# A nanobody against the flagellar rod protein FlgB

A methionine on a strand of FlgB, a rod protein of the bacterial flagellar basal body, lies among the residues of this site, with a loop just before it and a helix nearby. Every structure here, and every gain, loss or neutral effect, is a computational estimate rather than a measurement.

Target sequence: MIVNPFFDSSKTNRILQASLDAHGIRQRALVHNIANVDTPGYRRIRVDFEEQLQKASEQLARGVDRVPAFAGVVPTMEVDMSRPLRADGSNVSIEREMADLSQNASKITQMTELLIRNYRDLKAAINGRS

Starting nanobody: EVQLLESGGGLVQAGDSLRLSCAASGRTFSTYAMGWFRQAPGKEREFVAAINWNEGGTYYADSVKGRFTISRDNAKNTVYLQMNSLKPEDTAIYYCAAIQGYLRIRSPGEFPYQYWGQGTQVTVSS

Numbering is sequential along each chain, not by an antibody scheme. The binder's CDR3 runs along the target strand around M77 and reaches the helix bearing I25, R28 and H32, while CDR1 and CDR2 meet target V74. Each variant is compared with the parent sequence, the best design up to that point.

## 1. G101→V

From what the model says, G101→V likely diminishes binding sharply. This CDR3 glycine only grazes target V74, P75 and M77, and with valine the binder cannot be placed reliably. A branched side chain may crowd the spot or restrict a backbone shape that glycine allows. The parent sequence stays.

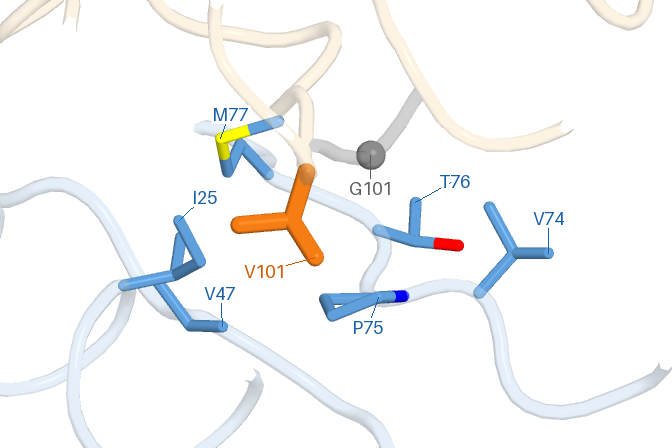
G101→V overlaid on the parent pose near V74, P75 and M77, with the old side chain gray, the new one orange and target residues blue. Each close-up shows one of several predicted models, with close polar atoms joined by dashes; the text goes by what most predictions agree on, which may be fewer bonds.

## 2. G101→L

Model output for G101→L: greatly impaired predicted binding. Leucine branches farther from the backbone than valine, yet the pose again becomes uncertain. This suggests the trouble lies in replacing glycine, beyond valine's particular shape. G101 is retained.

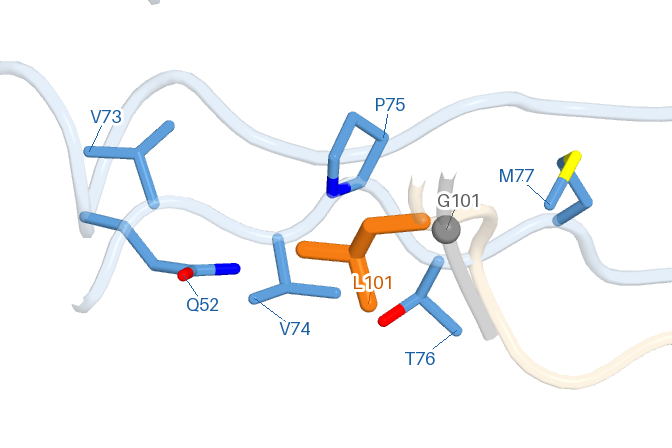
G101→L overlaid on the parent pose, near target V73, V74, P75 and M77.

## 3. P112→Y

A change is made to the binder: P112→Y. The predicted outcome for binding is a steep decline. The CDR3 proline rests against R28 and H32 on the target helix, whereas the tyrosine variant has no dependable placement. Proline's compact ring probably both fits this surface and stiffens the loop, so it stays.

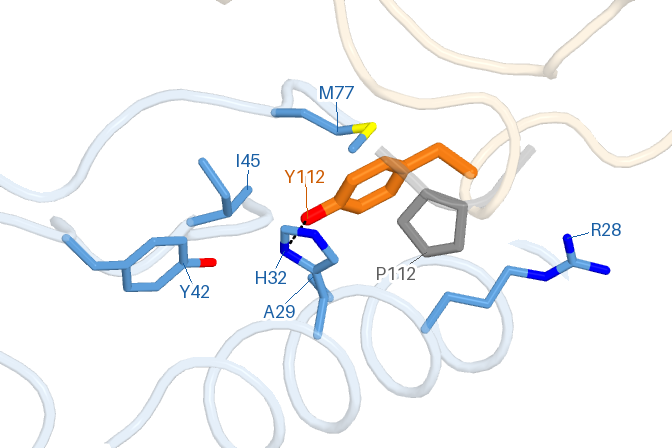
P112→Y beside target R28, A29 and H32.

## 4. G101→W/I105→W

The model indicates that G101→W/I105→W likely weakens binding severely. In the parent sequence, I105 of CDR3 leans on target V79. With both tryptophans, no trustworthy pose emerges. Replacing G101 was costly alone in earlier variants, so little can be inferred about position 105. Neither change is kept.

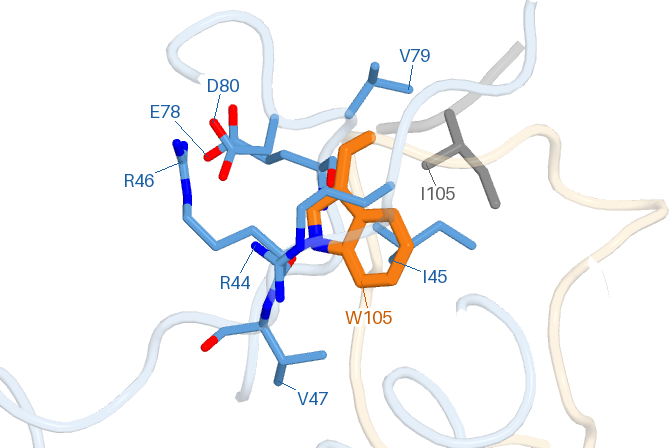
I105→W overlaid on the parent pose, near target I45, E78 and V79.

## 5. R104→H

Model output for R104→H: impaired predicted binding. This CDR3 arginine lies against target T76 and E78 and forms a backbone hydrogen bond with M77. With histidine, the pose is unresolved. Shorter and mostly uncharged, histidine may be a poorer partner for acidic E78. R104 remains.

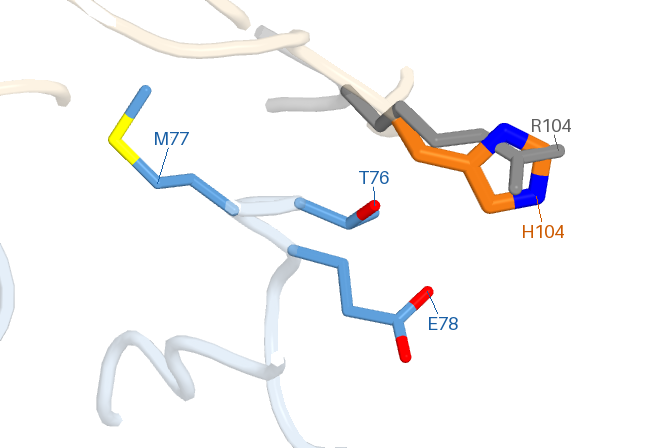
R104→H beside target T76, M77 and E78.

## 6. W53→H

The binder receives the change W53→H, and the predicted outcome for binding is an improvement. Both rings at this CDR2 position sit against target V74. The new contacts arise in CDR3, where Q100 meets target I25 and Y102 meets T76. The smaller ring may let the binder settle closer. This variant becomes the parent sequence.

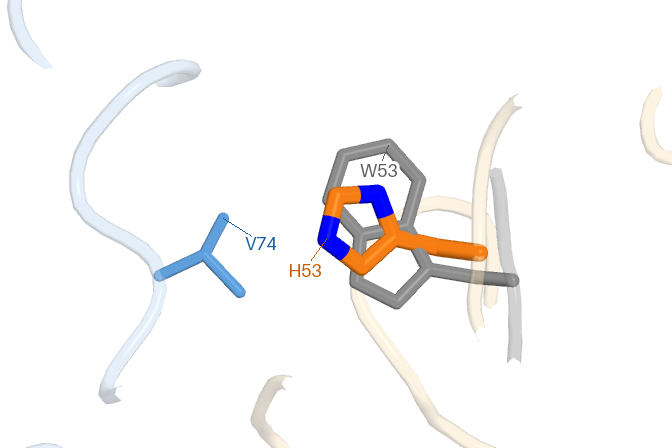
W53→H beside target V74.

## 7. Q114→G

From what the model says, Q114→G likely diminishes binding. The CDR3 glutamine lies across target I25 and R28, while glycine only brushes R28. Binder T31 also loses touch with V74. A side chain here seems to brace the binder against the helix, and Q114 is kept.

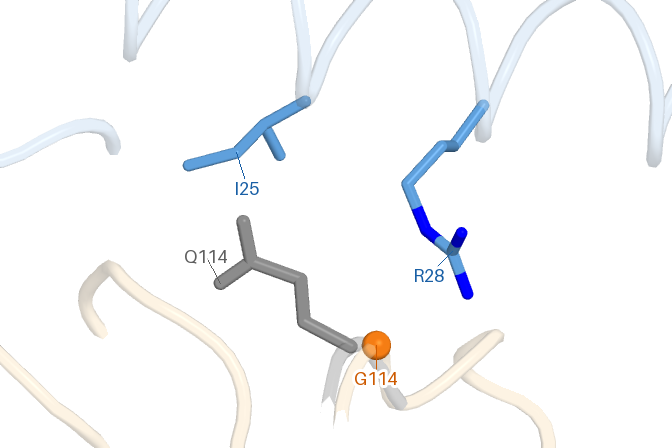
Q114→G beside target I25 and R28.

## 8. F111→Y

Model output for F111→Y: impaired predicted binding. The CDR3 phenylalanine contacts target A29, I45 and M77. Tyrosine trades A29 for E78 and adds a hydrogen bond to the M77 backbone. Meanwhile, binder I99 and Q114 leave I25, and the E110 backbone loses its bond to H32. Accommodating the hydroxyl in this largely nonpolar patch may pull the loop off the helix. The change is dropped.

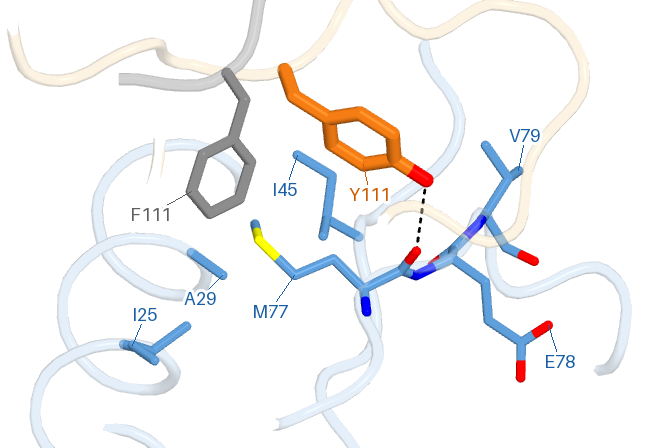
F111→Y among target A29, I45, M77 and E78.

## 9. G101→P/Y113→G

A paired change is made: G101→P/Y113→G. The predicted outcome for binding is a large decline. In the parent sequence, the backbone of CDR3 residue Y113 hydrogen-bonds to target R28; the variant cannot be positioned with confidence. Stiffening one part of the loop while loosening another may distort it, though losing G101 could suffice. Both changes are discarded.

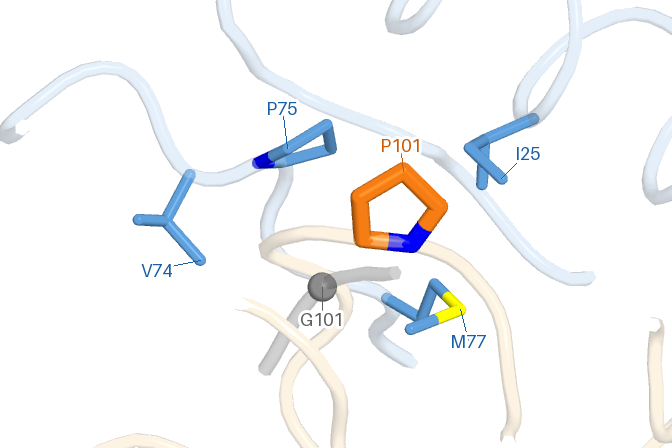
G101→P overlaid on the parent pose, near target V74, P75 and M77.

## 10. F111→I

According to the model, F111→I likely enhances binding. Isoleucine keeps the contact with target M77 but gives up those with A29 and I45, so the contacts do not explain the gain. Taken with the tyrosine result, it suggests that a smaller nonpolar side chain is easier to accommodate. The parent sequence now carries W53→H/F111→I.

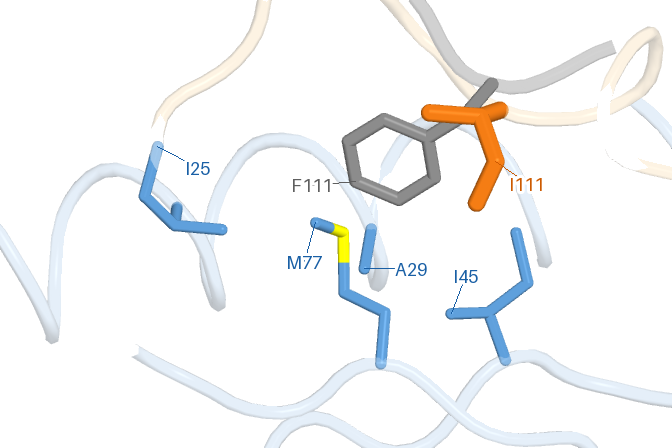
F111→I near target A29, I45 and M77.

## 11. R106→F/Y113→K

Model output for R106→F/Y113→K: greatly impaired predicted binding. In the parent sequence, R106 has no lasting target contact and Y113 now only skims R28. The variant nevertheless lacks a reliable pose. One or both residues may support the shape of CDR3, but their effects cannot be separated. Neither change is adopted.

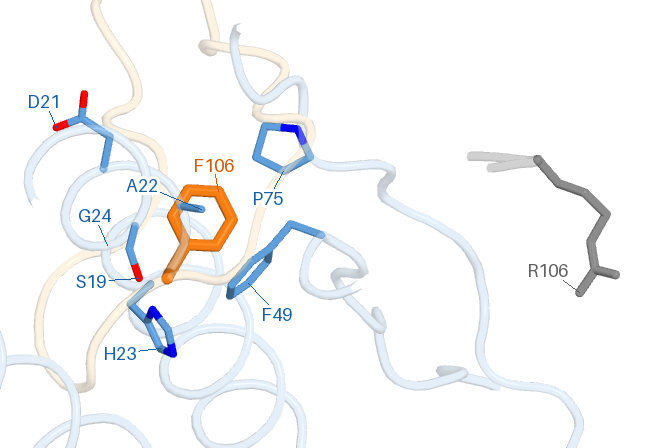
R106→F overlaid on the parent pose, with target D21, F49 and P75 among the residues drawn.

## 12. Y102→V

A change is made to the binder: Y102→V. The predicted outcome for binding is essentially no change. Either residue makes backbone-to-backbone hydrogen bonds with target P75 and M77. This CDR3 position appears to work through its main chain, with no need for an aromatic ring. The parent sequence keeps Y102.

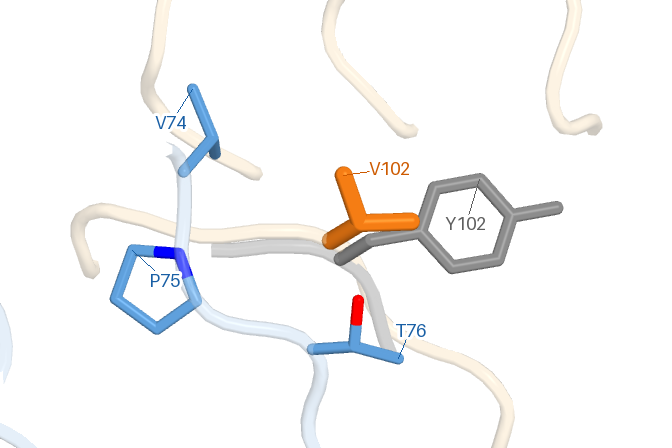
Y102→V beside target V74, P75 and T76.

## 13. I99→F

From what the model says, I99→F likely diminishes binding sharply. This CDR3 isoleucine touches both I25 on the target helix and M77 on the strand. With phenylalanine, no credible pose is found, perhaps because the rigid ring is too bulky between them. I99 stays.

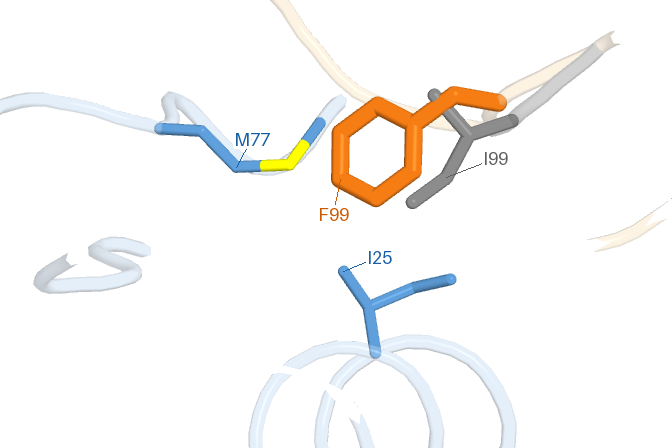
I99→F overlaid on the parent pose, near target I25 and M77.

## 14. Q100→R/Y102→R

Model output for Q100→R/Y102→R: improved predicted binding. Q100 only grazes the target, including D21, I25 and V73, whereas R100 hydrogen-bonds to the V73 backbone. R102 preserves the backbone bonds to P75 and M77 and lies against T76, although binder I111 loses its M77 contact. Arginine's reach plausibly helps at both positions, but neither change can be credited alone. Both enter the parent sequence.

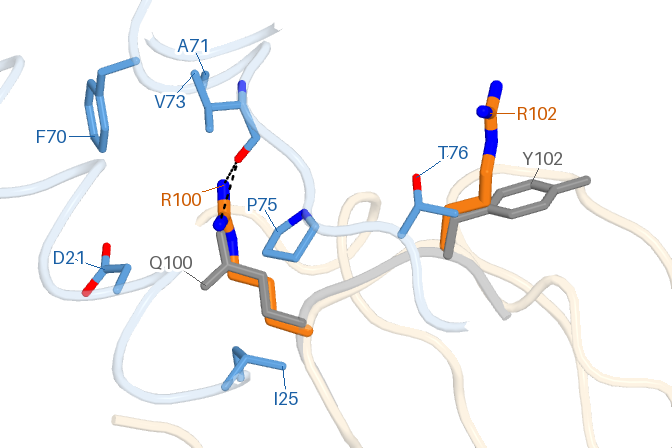
Q100→R/Y102→R near target D21, V73, P75 and T76.

## 15. G109→V/I111→Y

The binder receives G109→V/I111→Y, and the predicted outcome for binding is a steep decline. CDR3 position 109 has no persistent target contact before or after. I111 brushes target I45, and tyrosine only brushes I45 and H32. Binder I105 leaves M77, and E110 loses its backbone bond to H32, as it did with the earlier Y111. Tyrosine may again displace the loop, though valine could contribute. Neither change is kept.

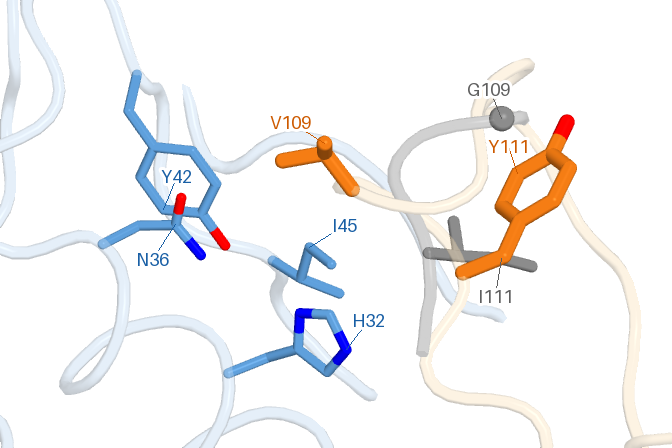
G109→V/I111→Y near target H32, N36, Y42 and I45.

## The resulting design

The best design is variant 14, carrying W53→H/Q100→R/Y102→R/F111→I. Its predicted binding is far better than that of the starting nanobody, and its modelled interface is moderately confident.

Final sequence: EVQLLESGGGLVQAGDSLRLSCAASGRTFSTYAMGWFRQAPGKEREFVAAINHNEGGTYYADSVKGRFTISRDNAKNTVYLQMNSLKPEDTAIYYCAAIRGRLRIRSPGEIPYQYWGQGTQVTVSS

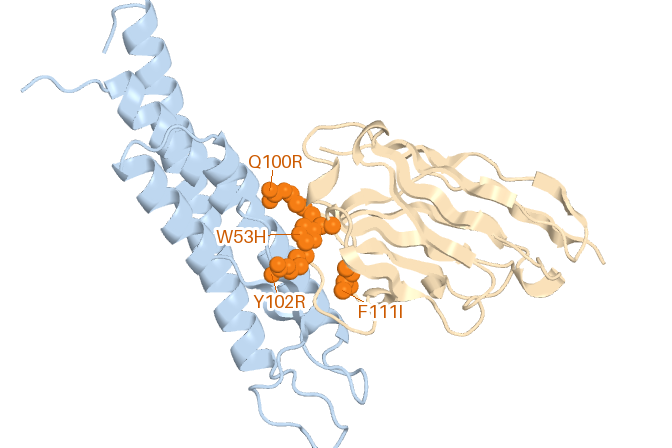
The whole final complex, with the target pale blue, the binder pale orange and the side chains that differ from the start as orange spheres.

## What this target wants from a binder

The predictions favor a CDR3 that pairs with the target backbone at P75 and M77 through binder positions 102 and 104. Position 102 tolerates different side chains, while 104 favors arginine over histidine and forms a salt bridge with E78 in the final model. Aliphatic I99, L103 and I105 gather around target M77, with I105 extending to I45 and V79.

Toward the target loop, the favored design has R100 reaching the V73 backbone, and T31 and a compact H53 against V74. On the helix, it keeps P112 against R28 and H32, Q114 against I25 and R28, and the E110 backbone bonded to H32. Position 111 favors isoleucine over an aromatic ring, despite little direct contact.

The predictions argue against replacing G101, placing phenylalanine at 99 or tyrosine at 111 or 112, and removing the side chain at 114. Changes at 105, 106, 109 and 113 appear only in unfavorable pairs, so their individual effects remain unknown.